The binder covers a largely helical surface on a STAS/SEC14 domain-containing protein from Gammaproteobacteria. Two helical stretches and an adjoining loop present a patch of aliphatic and aromatic side chains, with arginines around its edge.

Target sequence: MVHIKLSSRRAIMRVRLIDRLQAGDFSDTVMPAAERLRARHGHIAFLILDVRHFNGWGAVGAFAAQIRFLRHFGRDILRVAVLGPRSWTGAIPAIAALFVSAEVRSFTPAQGIQLRDWIRRS

The binder is a nanobody, which began as: EVQLVESGGGLVQPGGSLRLSCAASDYSITDFVVGWYRQAPGKGREFVAAIALRDITPYADSVKGRFTISRDNSKNTVYLQMNSLRAEDTAVYYCAADSEHTPSGTYWGQGTQVTVSS

Predicted starting complex, target first:
Amino acid sequence: MVHIKLSSRRAIMRVRLIDRLQAGDFSDTVMPAAERLRARHGHIAFLILDVRHFNGWGAVGAFAAQIRFLRHFGRDILRVAVLGPRSWTGAIPAIAALFVSAEVRSFTPAQGIQLRDWIRRS
Amino acid sequence: EVQLVESGGGLVQPGGSLRLSCAASDYSITDFVVGWYRQAPGKGREFVAAIALRDITPYADSVKGRFTISRDNSKNTVYLQMNSLRAEDTAVYYCAADSEHTPSGTYWGQGTQVTVSS
């Protein structure tokens, strides 16, 4: 399941991954939101992946849809932040880095100030 | 059209091992997320494992540590190594593929039976 929060003025997309990803989570929810930001700004200034409550992929199609999202938007995303436990702060940034040309950083919940500072400086 | 053919199923004792194979034709498996589902009698189809780019491999919690998914790109084949098999692993195992590039739906194999029985 995913929850999305947009700052349309700042071109920021926060995507919370909750429990297991299903096939429709990226294709039906994340993709249209990202397209709205790209249509308005020509880019996505910040993608924030909140994986604090993420328990993995529940389907082959869920994994495929996430990869298709990154292939389709990767060149248009200027920065990626991954917020979550150490169990995910290795794998998720590594997947994102294959598709985005911009900097990908990870943060634990204890590093909330560092994340806020990075978003502000950008 | 993508065609997937499973093999390697069979009867095995608890604690035993099997290796399932999923051979793909008409497309390179490097363009797809490929994985395994299983369906026990009277139950819905359950995700088991998948493999994609750079061998990123999600597993269902029920099989993590016991099953290993891998691929051999030269043979266009994905493998599921199943160790420490239990009675609850008894199911028809299906290979599945979904495109990394465009939404095309999921391609399914015909399934291979795995039976874990003493």

All structures and effects described here come from computational models, and none has been checked by experiment. Residues are numbered sequentially along each chain, without an antibody numbering scheme.

In the starting model, the nanobody's CDR1, CDR2 and framework covered the hydrophobic patch around target Val60 and Phe63, while CDR3 met target Arg68 and Arg71. Each design was made from, and compared with, the best one so far, called the parent. All mutations were in the binder.

## Design 1: Ala96Val/Asp98Leu/Ser99Asn

In CDR3, Ala96 grazed target Val60, Asp98 lay against target Gly61 and Ala64 and formed a salt bridge with Arg68, and the Ser99 backbone hydrogen-bonded to that arginine. With all three replaced, predicted affinity fell sharply. No reliable binding mode emerged, so the loss could not be assigned to any one mutation.

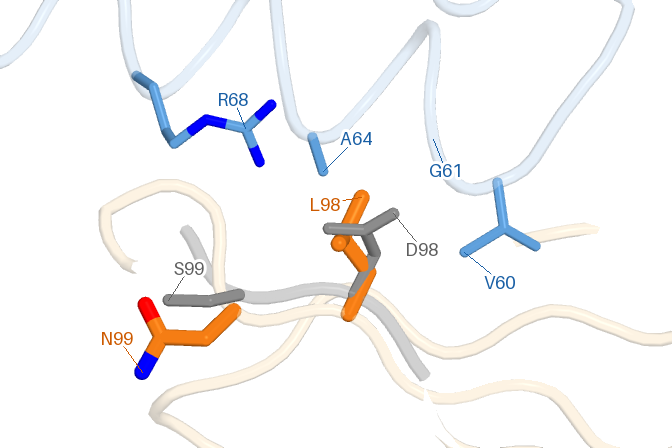
Asp98Leu and Ser99Asn laid onto the parent's pose near target Val60, Gly61, Ala64 and Arg68, with old side chains gray, new ones orange and target residues blue. Each close-up shows one of several predicted models, with close polar atoms joined by dashes; the text goes by what most predictions agree on, which may be fewer bonds.

## Design 2: Ser99Thr

Ser99 held target Arg68 through its backbone, and threonine added a methyl group to its side chain. The mutation was predicted to be damaging. The hydrogen bond survived, but binder Phe47 lost contact with target Val60. A beta-branched residue may have altered the loop enough to shift how the nanobody sat.

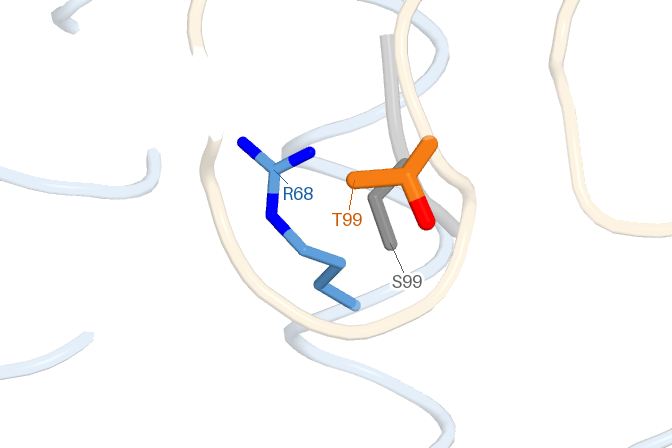
Ser99Thr beside target Arg68.

## Design 3: Pro58Ile/Asp98Ser/Thr102Lys

Pro58 in CDR2 rested on target Trp57 and Phe63. In CDR3, Asp98 paired with target Arg68, which Thr102 only brushed. This design was predicted to bind far worse, and its placement on the target was uncertain. Losing proline's rigidity or bringing a lysine near an arginine could each have contributed, but neither was tried alone.

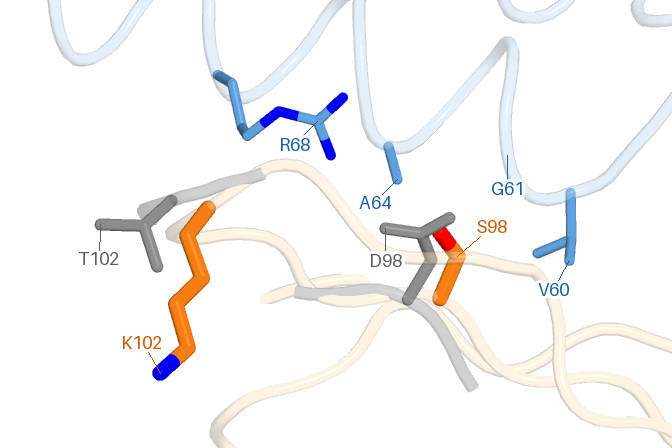
Asp98Ser and Thr102Lys with target Val60, Gly61, Ala64 and Arg68.

## Design 4: Ala50Ser/Ile56Ala/Ala96Leu

Ile56 in CDR2 packed against target Phe63 and Ile95. Both alanines made glancing contact with target Val60, and Ala50 also with Phe63. Predicted affinity decreased greatly, and no dependable complex was obtained. Trimming Ile56 plausibly removed useful hydrophobic surface, although added polarity at 50 or bulk at 96 may also have mattered.

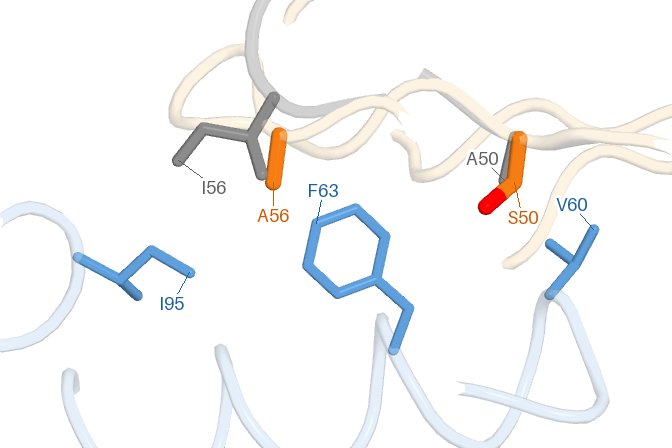
Ile56Ala and Ala50Ser laid onto the parent's pose, with target Val60, Phe63 and Ile95.

## Design 5: Ile56Asp/Thr102Ser

Here the isoleucine lying on target Phe63 and Ile95 became an acid, and Thr102, at the fringe of target Arg68, lost a methyl group. The pair was expected to reduce affinity severely. The model settled on no clear pose. The cost of burying a carboxylate against nonpolar side chains seemed the likelier cause, though it was not isolated.

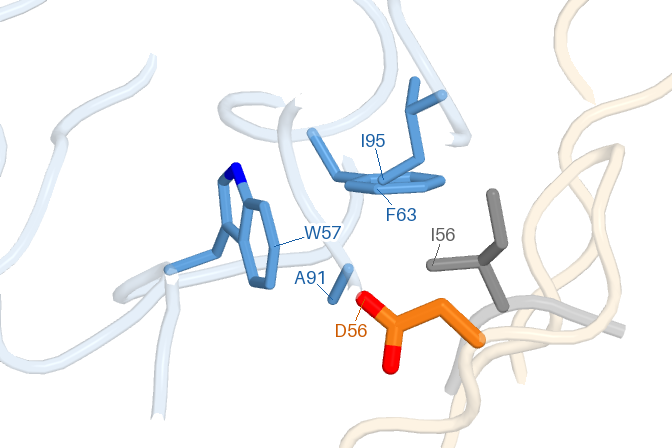
Ile56Asp among target Trp57, Phe63, Ala91 and Ile95.

## Design 6: Asp98Ser

Asp98, which touched target Gly61 and Ala64 and paired with Arg68, was now changed alone. Serine was predicted to be tolerated, with essentially no change in affinity, and the parent was kept. Ser98 gave up the salt bridge and touched target Val60. Binder Tyr37 gained contacts with target Trp57 and Gly58, including a hydrogen bond to the Trp57 backbone, while binder Phe47, Ile56 and His101 lost some packing. These gains and losses may have cancelled.

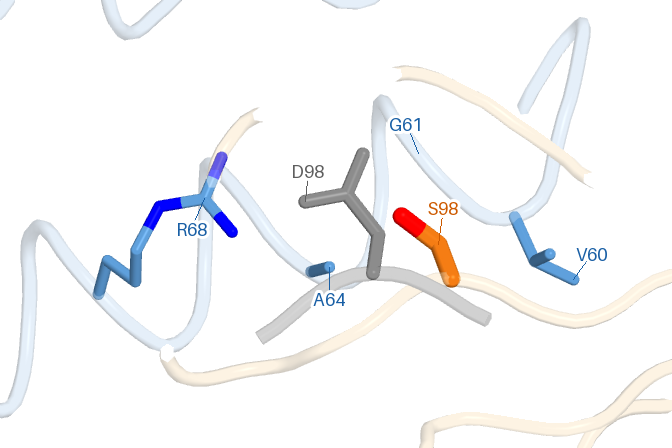
Asp98Ser with target Val60, Gly61, Ala64 and Arg68.

## Design 7: Val33Gln

Val33 in CDR1 sat against target Val60, Phe63 and Ala64, in the middle of the patch. Predicted affinity fell steeply with glutamine. There was no trustworthy pose to inspect, but a longer side chain ending in an amide would probably lack both room and hydrogen-bond partners there.

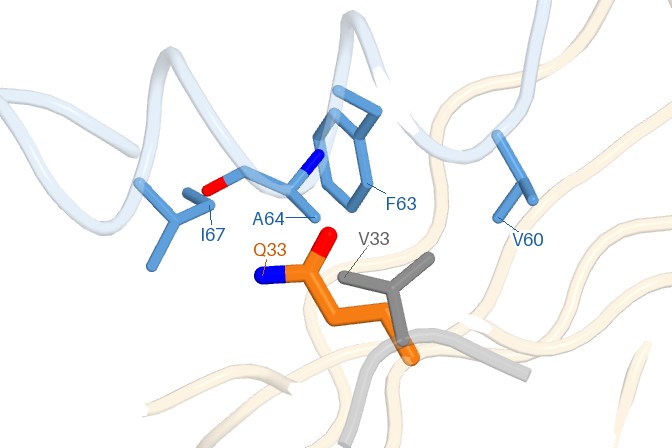
Val33Gln facing target Val60, Phe63, Ala64 and Ile67.

## Design 8: Asp98Asn

Asparagine kept the shape of Asp98 while removing the charge that paired with target Arg68. It was predicted to be highly damaging, and the nanobody could not be placed reliably. Charge loss alone could not explain this, since serine had been tolerated. Perhaps the smaller serine allowed a compensating adjustment that the amide did not.

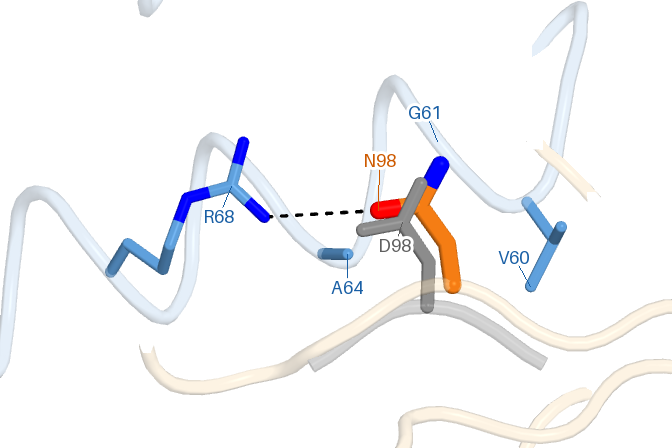
Asp98Asn near target Val60, Gly61, Ala64 and Arg68.

## Design 9: Ile56Phe/His101Tyr

Ile56 lay on target Phe63 and Ile95, and His101 in CDR3 leaned against target Arg71. The double mutant was predicted to bind better and became the parent. Phe56 kept the isoleucine's partners and also reached target Ala94 and Leu98, while Tyr101 both packed against Arg71 and hydrogen-bonded to it. Fuller coverage of the hydrophobic patch and the new polar contact were both plausible contributors, and their shares could not be separated.

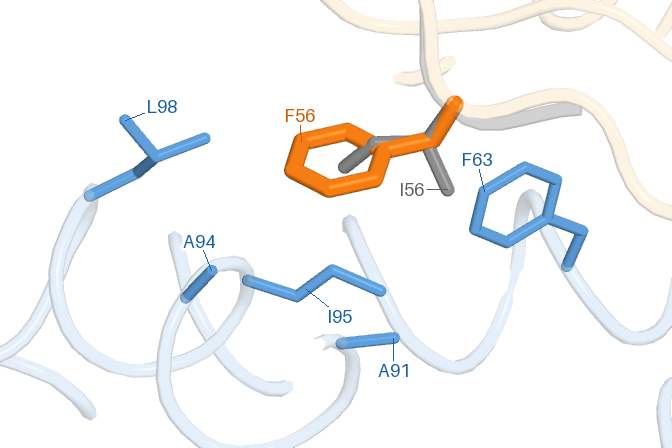
Ile56Phe with target Phe63, Ala91, Ala94, Ile95 and Leu98.

## Design 10: Ala52Phe/Ser99Tyr

Two small residues became aromatic: Ala52 in CDR2, which touched target Phe63, and Ser99, whose backbone bound target Arg68. A large decrease in predicted affinity followed, with no well-defined complex. Since a methyl group at 52 already reached the target, a ring may have crowded the interface, and tyrosine could also have disturbed CDR3.

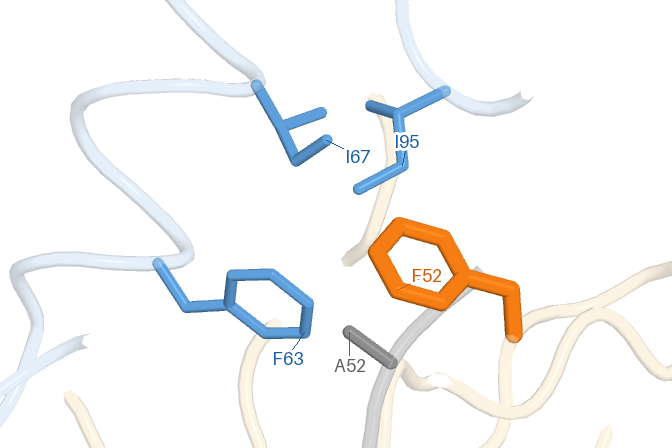
Ala52Phe beside target Phe63, Ile67 and Ile95.

## Design 11: Val33Ile/Leu53Phe

Val33 contacted target Val60, Phe63 and Ala64, and in this parent Leu53 of CDR2 lay against target Ile67, Leu98 and Phe99. Enlarging both was expected to reduce affinity greatly. Each new residue kept the same partners, but binder Phe47 lost its contacts with target Gly58 and Ala59. Extra bulk at sites already filled may have propped the framework away from the target loop.

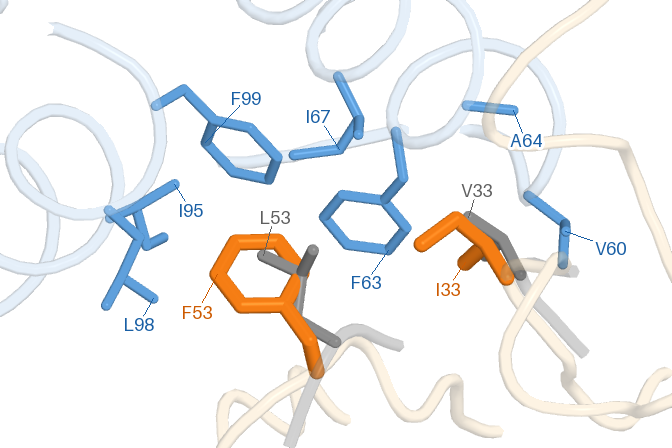
Val33Ile and Leu53Phe with target Val60, Phe63, Ala64, Ile67, Leu98 and Phe99.

## Design 12: Phe56Trp/Ala96Leu

Phe56 spanned target Phe63, Ala94, Ile95 and Leu98, whereas Ala96 scarcely reached target Val60. The design was predicted to bind much worse and gave no convincing pose. Tryptophan may have been too large, but every design that enlarged Ala96 had also fared badly, always alongside other mutations, so either could have been responsible.

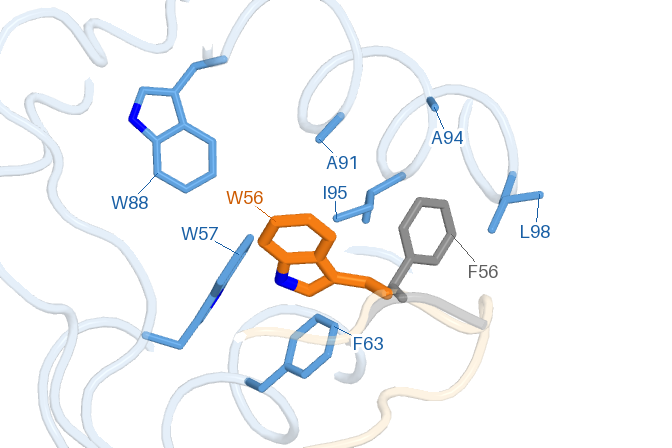
Phe56Trp laid onto the parent's pose, with target Trp57, Phe63, Trp88, Ala94, Ile95 and Leu98.

## Design 13: Glu100Ser/Tyr101Asp

Glu100 in CDR3 packed against target Ile67 and formed a salt bridge with Arg71, the arginine that binder Tyr101 also held. Moving the negative charge one position along made predicted affinity fall sharply. Ser100 still touched Ile67, and Asp101 took over the salt bridge, but the tyrosine's packing was gone. In CDR2, Leu53 lost target Phe99 and Phe56 lost target Ile95. An ion pair with Arg71 was apparently not enough to offset these changes.

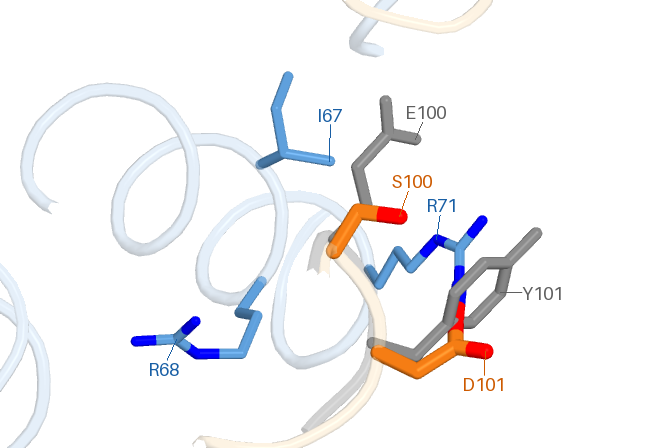
Glu100Ser and Tyr101Asp with target Ile67, Arg68 and Arg71.

## Design 14: Glu100Ser

This time Glu100, the partner of target Ile67 and Arg71, was replaced with Tyr101 left in place. The mutation was predicted to be strongly damaging. Ser100 kept the Ile67 contact and made a backbone hydrogen bond to Arg71, but the salt bridge was lost, and CDR2 again gave up the same contacts with target Phe99 and Ile95. In this parent, the change in CDR3 seemed to loosen hydrophobic packing elsewhere.

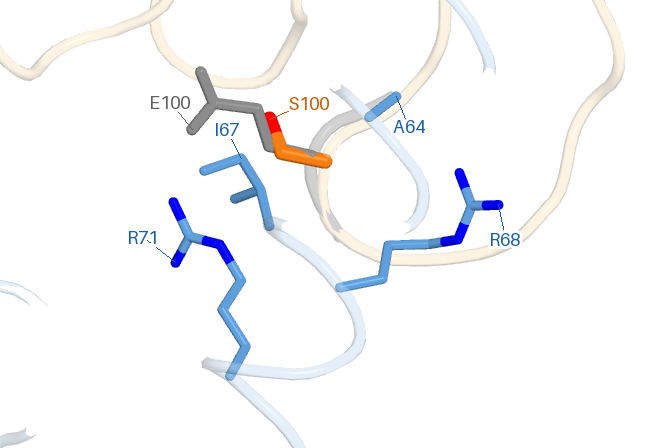
Glu100Ser near target Ala64, Ile67, Arg68 and Arg71.

## Design 15: Asp98Glu

Asp98, against target Gly61 and Ala64 and paired with Arg68, was lengthened by one methylene. Predicted affinity rose, and this design became the parent. Glu98 retained the salt bridge and the Ala64 contact but left Gly61, and binder Leu53 gained contact with target Ile95. The longer acid may have reached Arg68 while letting CDR2 settle more closely. Taken with the serine and asparagine results, this suggested that geometry mattered here along with charge.

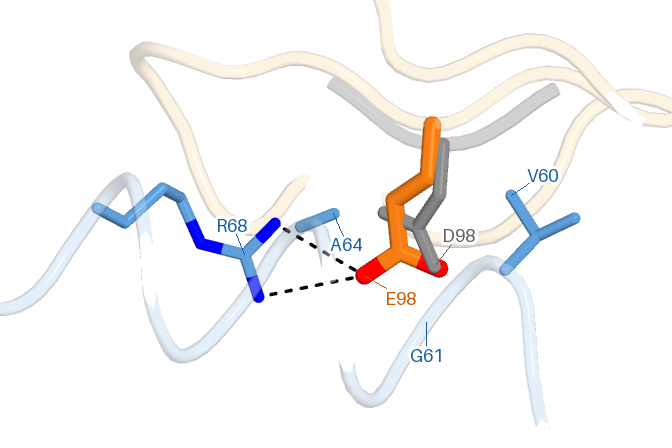
Asp98Glu with target Val60, Gly61, Ala64 and Arg68.

## Design 16: Ala50Gly/Tyr101Met

Ala50 lightly touched target Val60 and Phe63, while Tyr101 packed against and hydrogen-bonded to target Arg71. The combination was predicted to bind far worse. Met101 preserved the packing without the hydrogen bond, and Gly50 only brushed Phe63. Binder Phe47 shifted from target Gly58 and Ala59 to Trp57, binder Thr106 met target Val60, and binder Leu53 lost target Ile95. Either the missing tyrosine or a more flexible CDR2 could have been at fault.

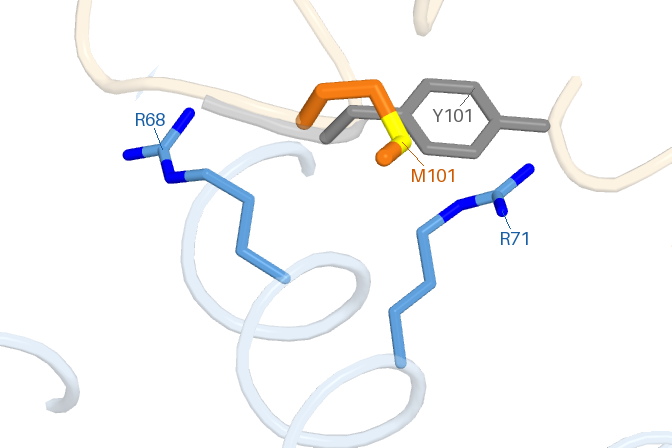
Tyr101Met beside target Arg68 and Arg71.

## Design 17: Phe32Tyr/Arg54Lys/Glu100Ser

Neither Phe32 in CDR1 nor Arg54 in CDR2 made a persistent target contact in this parent, and Glu100 still engaged target Ile67 and Arg71. Together the mutations were expected to enhance affinity, and all three were carried forward.

Tyr32 made no steady contact, Lys54 packed against target Leu98, and Ser100 kept Ile67 while exchanging the Arg71 salt bridge for a backbone hydrogen bond. Binder Phe47 gained target Trp57, and binder Phe56 lost target Ala91. The contacts did not fully explain why Glu100Ser, so costly alone, was acceptable here. Its two companion mutations, or the Glu98 now present, may have changed its effect.

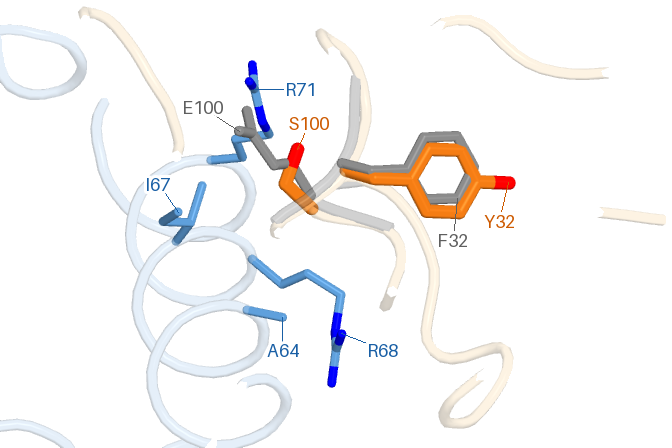
Glu100Ser and Phe32Tyr with target Ala64, Ile67, Arg68 and Arg71.

## Design 18: Tyr59Phe

Tyr59 in CDR2 made only marginal contact with target Arg20. Predicted affinity decreased when its hydroxyl was removed, so the parent stood. Phe59 grazed Arg20 as before, while binder Phe56 gained target Trp57 and Ala91 and lost Ala94. The local contacts offered no clear reason, although the hydroxyl may have helped position CDR2.

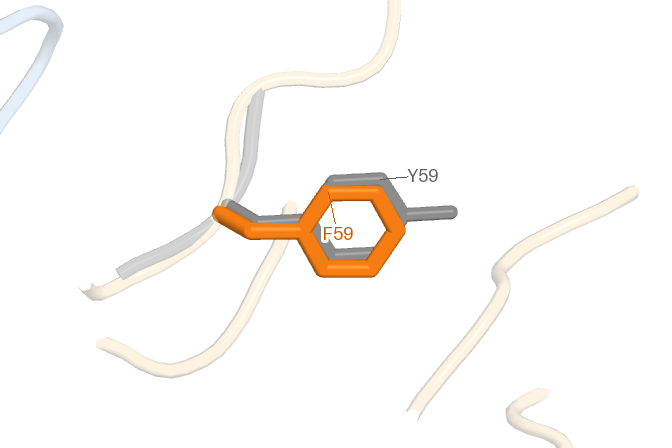
Tyr59Phe, with no target residue close enough to be drawn.

## What the target wants

The best design overall was design 17, which carried Phe32Tyr/Arg54Lys/Ile56Phe/Asp98Glu/Glu100Ser/His101Tyr. It was predicted to bind far better than the starting nanobody, with a confidently modelled interface.

Final sequence: EVQLVESGGGLVQPGGSLRLSCAASDYSITDYVVGWYRQAPGKGREFVAAIALKDFTPYADSVKGRFTISRDNSKNTVYLQMNSLRAEDTAVYYCAAESSYTPSGTYWGQGTQVTVSS

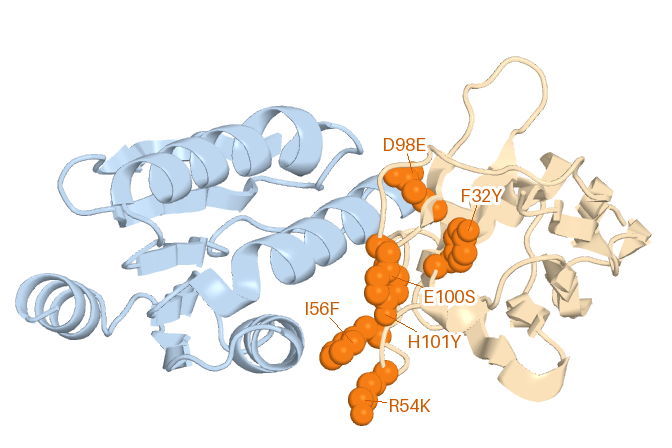
The final complex, with the target pale blue, the binder pale orange and side chains that differ from the start as orange spheres.

The predictions favor a closely fitted nonpolar surface over target Val60, Phe63, Ile67, Ile95 and Leu98. On the binder, that means valine at 33, alanine at 52, leucine at 53, phenylalanine at 56 and proline at 58, with Lys54 lying against target Leu98. Binder Tyr37 and Phe47 hold the target stretch from Trp57 to Val60, and binder Asp61 pairs with target Arg20, though these three were never varied.

Facing target Arg68 and Arg71, the predictions favor glutamate at binder position 98, the only gain traced to a single mutation, along with serine at 99 and a tyrosine at 101 that can both pack and hydrogen-bond. Position 100 depends on context, and serine there is supported only together with the other final mutations.

The models argue against polar residues at binder positions 33 and 56, asparagine at 98, threonine at 99 and removal of the Tyr59 hydroxyl. They also discourage extra bulk at 33, 52, 53 and 96, although that advice, like the advice for 56, rests on designs with several mutations at once.